Changing a minibinder against an HTH arsR-type domain-containing protein

The target is an HTH arsR-type domain-containing protein.

Target sequence: MQDAADDASELLKALANRHRLLILCQLIDGERSVGQLAEFLGIRDSTVSQHLALLRRDRIIAGRRDGQTIWYRIESEPARNVIAALYGSFCAV

Starting binder sequence: SNIDLDDDNLIFVGLEFEVIDPGVEEEAKDFSTKYVEVDIEEYEGWIDVDIFAKRSVDYDELFNVVKRVIRELTKYFKLYKIMVN

All structures and outcomes here come from computational predictions assessed at the binding interface, and none is measured.

1. The first candidate makes the change W46Y in the starting binder, which serves as the template, and predicted affinity is about the same. On the binder's third strand, Trp46 rests against target Arg65, Gly67 and Gln68 and hydrogen-bonds to the Gly67 backbone. Tyrosine keeps only the packing against Arg65 and Gly67, while binder Tyr80 moves its hydrogen bond from target Gln68 to Arg65, perhaps compensating. The template keeps Trp46.

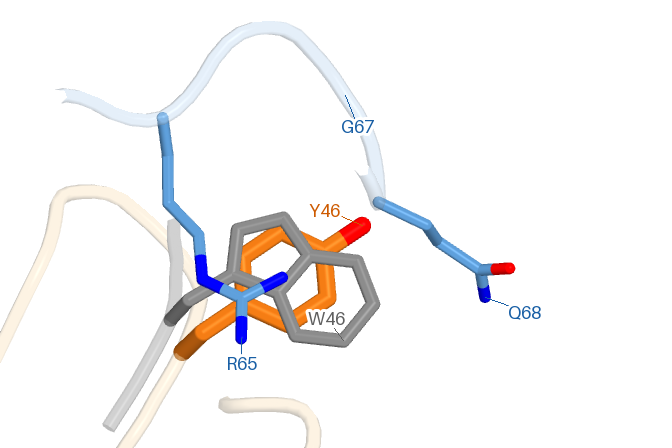
W46Y is shown with the old side chain in gray, the new one in orange, and target Arg65, Gly67 and Gln68 in blue. Dashes in these pictures mark polar contacts in a single prediction; some don't hold up in repeat predictions, and the text doesn't count them.

2. N85K, at the binder's C-terminus, comes out level with the template in the prediction. Asn85 hydrogen-bonds to target Arg44, Ser46, Thr47 and Gln50. Lysine retains the bond to Gln50 and lies along Ser46, Thr47 and Gln50, which appears to be an even trade. Asn85 stays.

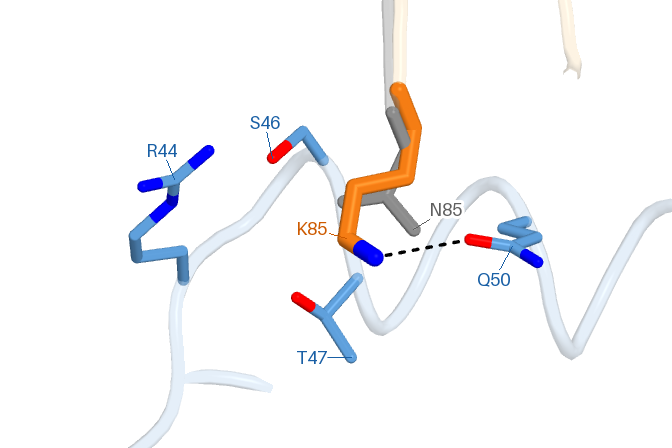
N85K is shown with target Arg44, Ser46, Thr47 and Gln50.

3. F12Q, on the binder's first strand, is predicted to diminish binding greatly. Phe12 lies against Ser49, Gln50 and Ala53 on a target helix. The glutamine candidate cannot be placed reliably on the target, so its contacts are unknown. A broad nonpolar ring probably seats the strand on this helix in a way a flexible amide cannot, and Phe12 is retained.

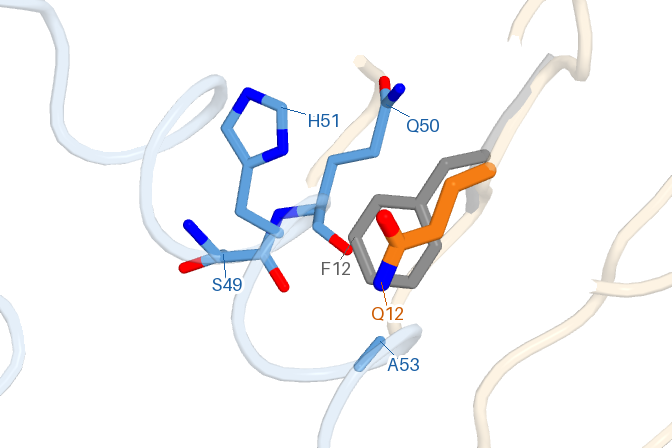
F12Q is overlaid on the template's pose, beside target Ser49, Gln50, His51 and Ala53.

4. With E37K, on the binder's second strand, predicted affinity is essentially unchanged. Glu37 forms a salt bridge with target Arg57, which lysine only grazes. Binder Asp39 pairs with Arg57 instead, suggesting that a nearby acid can cover for the charge reversal. The change is not adopted.

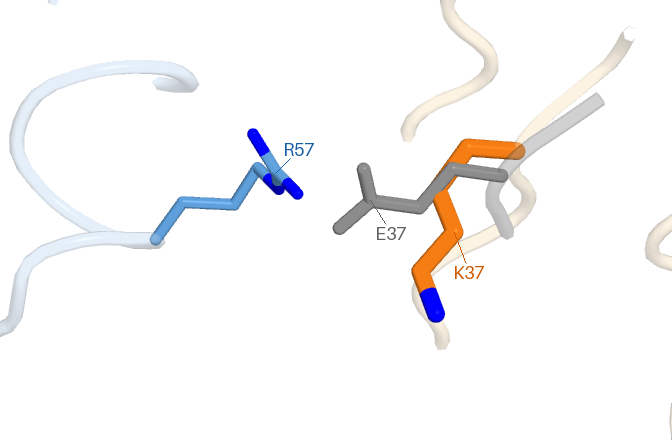
E37K is shown beside target Arg57.

5. The candidate carrying N85L comes out behind in the prediction. Leucine still sits against target Ser46 and Gln50, but its side chain cannot make asparagine's hydrogen bonds. The salt bridges from binder Glu16 and Asp48 to target Arg65 also disappear. Since lysine is tolerated here, this polar patch seems to prefer a partner that can hydrogen-bond, and Asn85 remains.

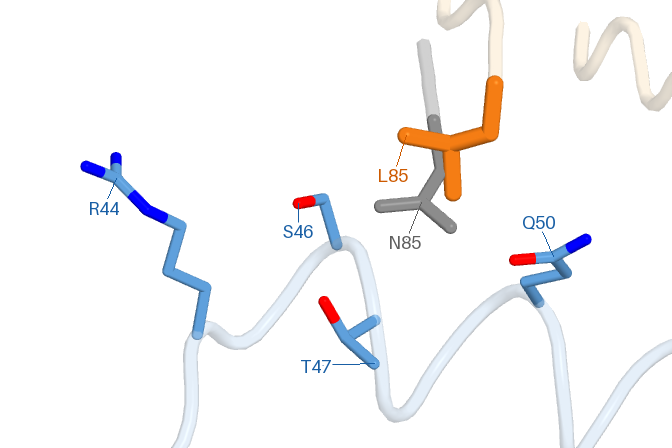
N85L appears among target Arg44, Ser46, Thr47 and Gln50.

6. W46L is predicted to boost binding. Leucine gives up tryptophan's contacts with target Gly67 and Gln68, stays against Arg65 and reaches Ile70. Binder Tyr43 also meets target Ile70, and the backbones of binder Glu44 and Gly45 hydrogen-bond to target Arg65, which loses its salt bridges to binder Glu16 and Asp48. The smaller side chain may let this region settle more snugly against the target's strands. This candidate becomes the template.

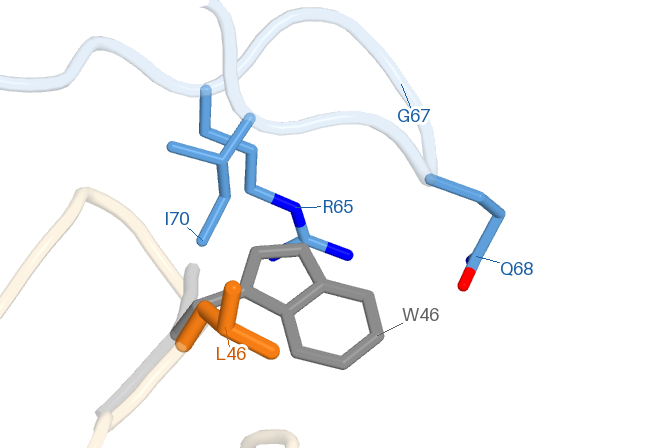
W46L is shown with target Arg65, Gly67, Gln68 and Ile70.

7. Y80L, on the binder's fourth strand, gives a much lower predicted affinity. Neither tyrosine nor leucine touches the target consistently in this setting, so direct contacts do not explain the drop. Contacts shift elsewhere, including loss of the hydrogen bond between the binder's Ile3 backbone and target Arg57, and of binder Asn85's packing against target Gln50. The template is unchanged.

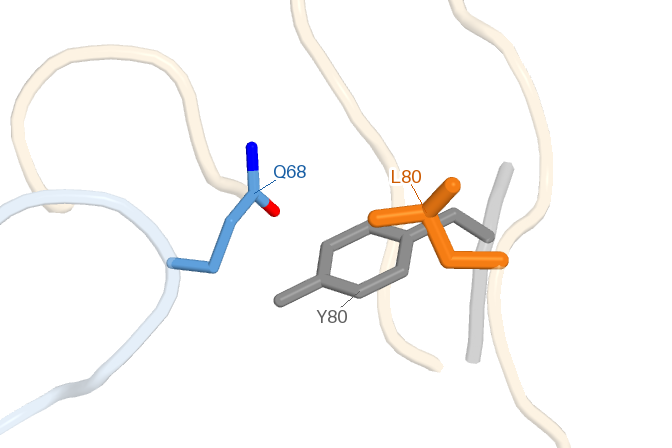
Y80L is shown with target Gln68.

8. D6H, in the binder's N-terminal loop, comes out behind in the prediction. Asp6 has no lasting target contact, whereas histidine leans on target Lys13 and Ala14 and hydrogen-bonds to Asp58. However, binder Asp7 lets go of target Asn17, and the binder's Ile3 backbone loses its bond to target Arg57. The new contacts may pull the loop out of a more useful arrangement, and the change is dropped.

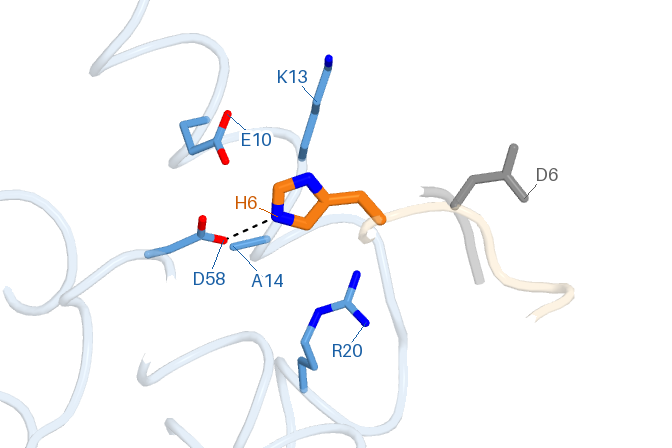
D6H appears with target Glu10, Lys13, Ala14, Arg20 and Asp58.

9. With D48I, on the binder's third strand, predicted affinity is higher. Asp48 forms a salt bridge with target Arg56, and isoleucine exchanges it for contact with target Ile70. Binder Tyr43 and Leu46 already touch that residue, so the change plausibly extends a small hydrophobic cluster. Covering nonpolar surface can be worth more than an ion pair that competes with water. Ile48 joins Leu46 in the template.

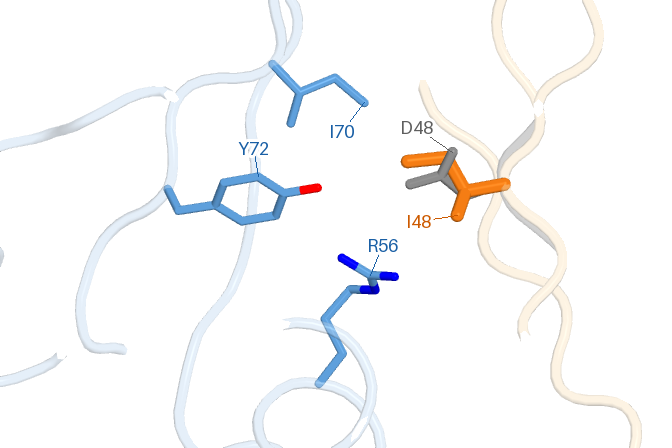
D48I is shown with target Arg56, Ile70 and Tyr72.

10. E26F makes no appreciable difference to predicted binding. The position lies in a binder loop where neither glutamate nor phenylalanine keeps in touch with the target, which probably explains why such different side chains fare alike. Glu26 stays.

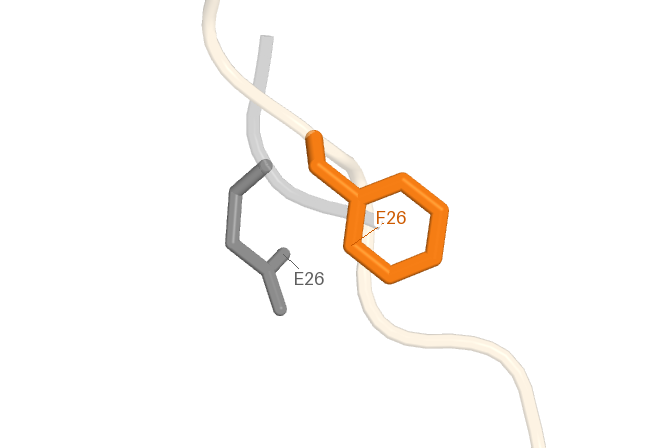
E26F is shown with no target residue close enough to draw.

11. Y80L, now made in the template containing Ile48, comes out ahead in the prediction. Again, neither side chain at position 80 has a stable target contact. Elsewhere, binder Glu44 gains packing against target Arg65, and binder Met83 against target Ser46, so the effect seems indirect. Only D48I separates this candidate from candidate 7, and the contacts do not explain the reversal. Leu80 is carried forward.

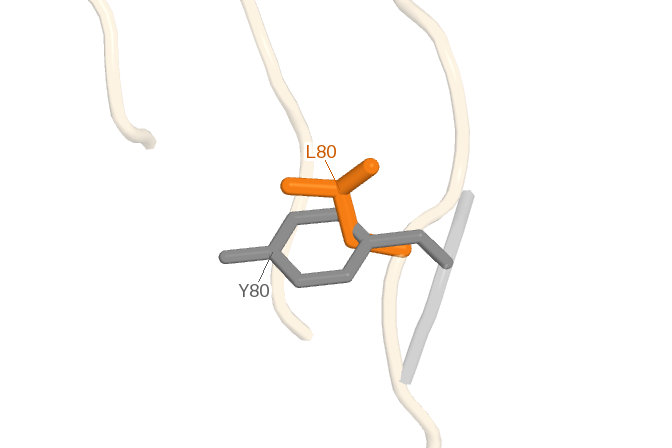
Y80L is shown without target residues, as none lies close enough.

12. D6H, repeated in the updated template, is predicted to diminish binding. Where aspartate has no regular partner, histidine again meets target Lys13, Ala14 and Asp58, and now Leu54 as well. Once more, binder Ile3 loses its backbone bond to target Arg57, and binder Asp7 parts from target Asn17. The repetition supports the idea that the loop's existing contacts are worth more than the new ones. Asp6 is kept.

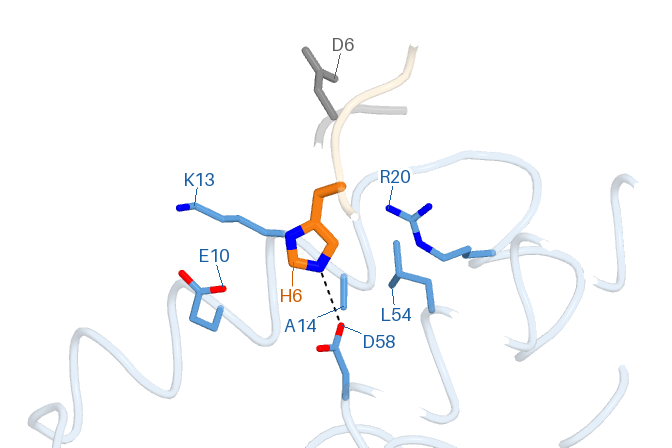
D6H appears with target Glu10, Lys13, Ala14, Arg20, Leu54 and Asp58.

13. For Y43T, on the binder's second strand, predicted affinity is lower. The tyrosine spans target Gly63 and Ile70, while threonine only hydrogen-bonds to the Gly63 backbone. Binder Ile48 also loses touch with target Ile70, and the binder's Glu44 backbone no longer bonds to target Arg65. The ring appears to support its neighbours' contacts as well as making its own, and it stays in the template.

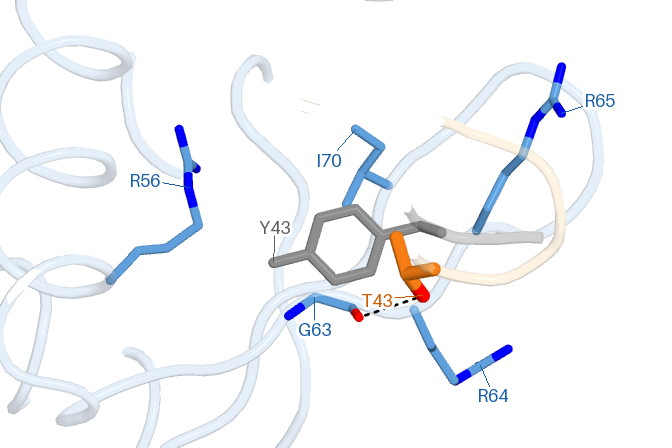
Y43T is shown with target Arg56, Gly63, Arg64, Arg65 and Ile70.

14. I48F comes out far behind in the prediction. Phenylalanine keeps isoleucine's contact with target Ile70 and adds one with Arg56. Meanwhile, binder Ile3 and Leu5 lose their contacts with target Arg57, and binder Asp7 loses its packing against target Asn17. The ring may be too bulky for this spot, disturbing the fit as far away as the binder's N-terminal loop. Ile48 remains.

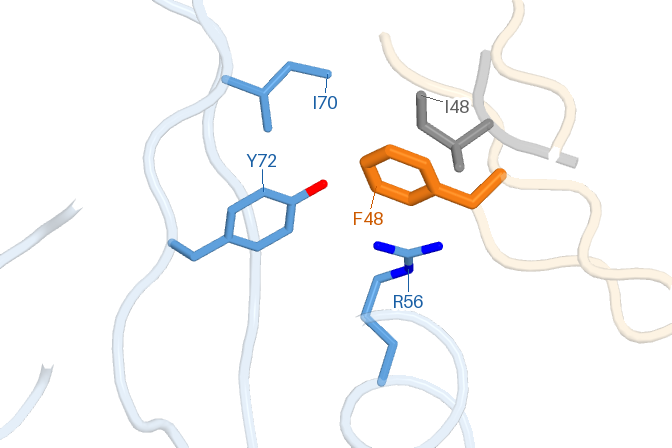
I48F is shown beside target Arg56, Ile70 and Tyr72.

15. E16Y, on the binder's first strand, lowers predicted affinity. Glu16 has no persistent target contact in this template, and tyrosine merely brushes target Ser49. Packing is lost between binder Leu5 and target Arg57, and between binder Asp7 and target Asn17, though the local contacts do not show why. The candidate is set aside.

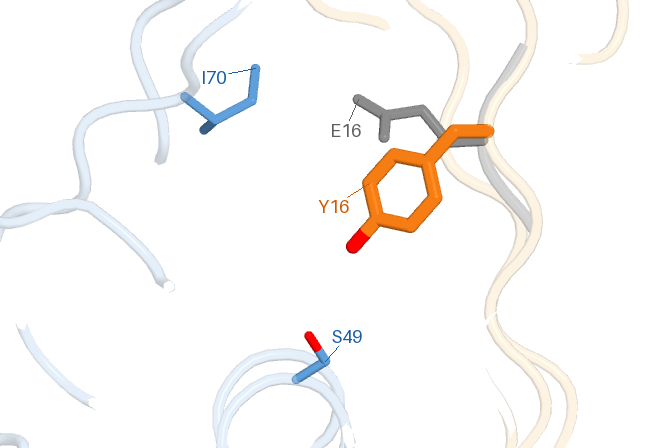
E16Y appears with target Ser49 and Ile70.

16. D50W, on the binder's third strand, is predicted to diminish binding sharply. Asp50 sits against target Ala53 and forms a salt bridge with Arg56. Tryptophan touches target Ser49 and Ala53 but has no charge to offer Arg56, which pairs with binder Asp39 instead. The whole binder shifts, with its Leu10 leaving target Gln50 and its Phe12 leaving target Ser49. Both added bulk and lost charge may contribute, and Asp50 is retained.

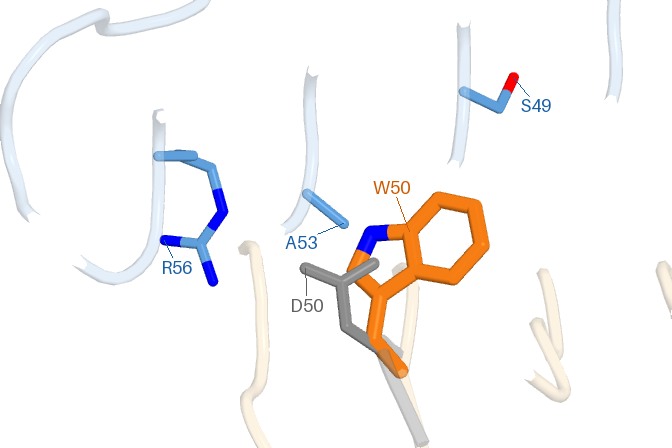
D50W is shown with target Ser49, Ala53 and Arg56.

17. L5D, in the binder's N-terminal loop, comes out behind the template in the prediction. Leu5 rests against target Arg57, whereas aspartate finds no steady partner despite its complementary charge. Binder Ile3, Asp7 and Leu10 also lose contacts. Arginine offers a hydrocarbon stretch as well as a charged tip, and leucine may use it to steady the loop. Leu5 stays.

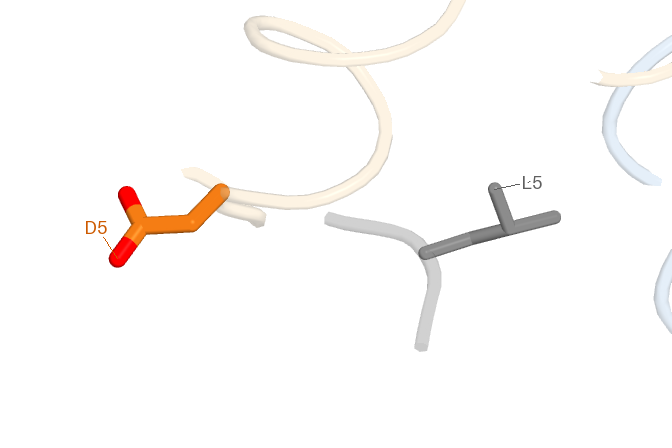
L5D is shown with the old binder overlaid on the new pose and no target residue near enough to draw.

18. With L46E, predicted affinity is lower. Like leucine, glutamate touches target Arg65 and Ile70, and it adds a salt bridge to Arg65, while binder Glu44 loses its packing against that arginine. The cost of placing a charge beside nonpolar Ile70 may outweigh the new ion pair. The template keeps Leu46.

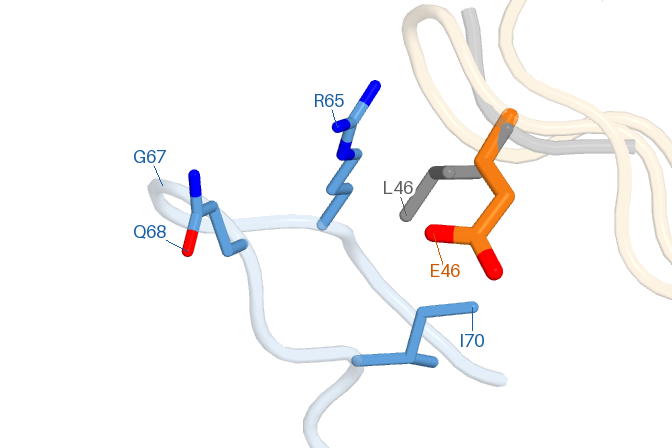
L46E is shown with target Arg65, Gly67, Gln68 and Ile70.

19. F52M, on the binder's third strand, comes out roughly even in the prediction. Phe52 lies against target Ala53, Leu54 and Arg57. Methionine only skims them, and binder Leu5 loses its packing against target Arg57. The contacts do not explain why this looser fit is tolerated. The change is not carried forward.

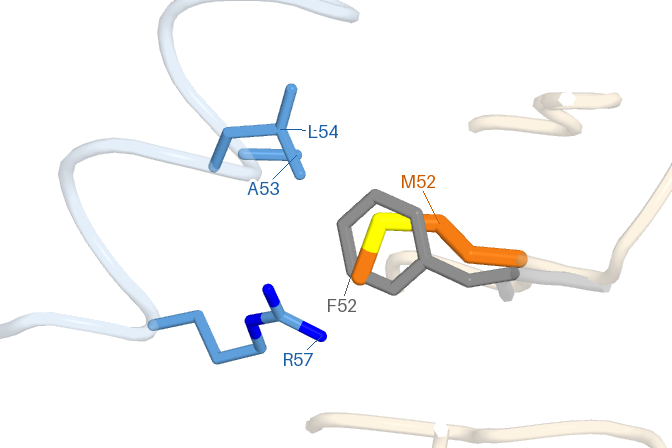
F52M appears beside target Ala53, Leu54 and Arg57.

The best design combines W46L, D48I and Y80L. It comes out far ahead of the starting binder in the prediction, and its interface is modelled with confidence.

Final binder sequence: SNIDLDDDNLIFVGLEFEVIDPGVEEEAKDFSTKYVEVDIEEYEGLIIVDIFAKRSVDYDELFNVVKRVIRELTKYFKLLKIMVN

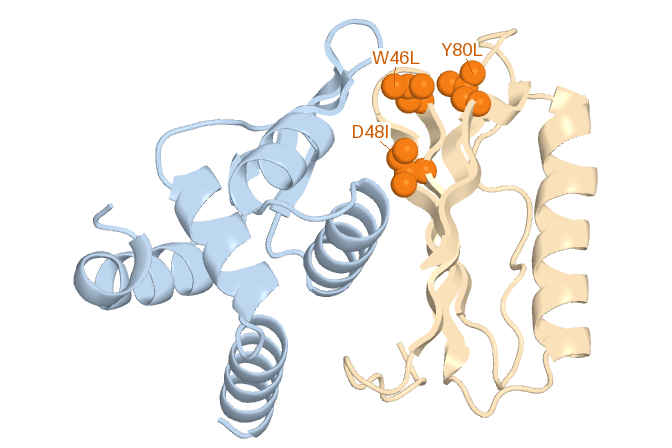
The final complex is shown with the target in pale blue, the binder in pale orange, and the side chains that differ from the start as orange spheres.

Against this target, the predictions favor a binder whose strands cover two neighbouring surfaces. On the target helix bearing Ser49, Gln50, Ala53 and Arg56, they favor the binder's aromatic Phe12 and small, acidic Asp50, while binder position 52 accepts phenylalanine or methionine. Around target Ile70, they favor the binder's Tyr43 ring together with medium-sized aliphatic side chains, Leu46 and Ile48.

Toward the edges, the predictions favor a side chain that can hydrogen-bond at binder position 85. They also favor keeping the binder's N-terminal loop in place, with Leu5 and the Ile3 backbone against target Arg57, and binder Asp7 engaging target Asn17 and Arg20. Leucine at binder position 80 is favored only with Ile48 present, so a change is worth reassessing when the template differs.

The changes to avoid, according to the predictions, are large rings at binder positions 48 and 50, glutamine at 12, threonine at 43, leucine at 85, histidine at 6, tyrosine at 16, and acids at 5, 46 or 48. Although the target site is rich in arginine, the predictions favor well-fitted nonpolar side chains over additional salt bridges around its Ile70.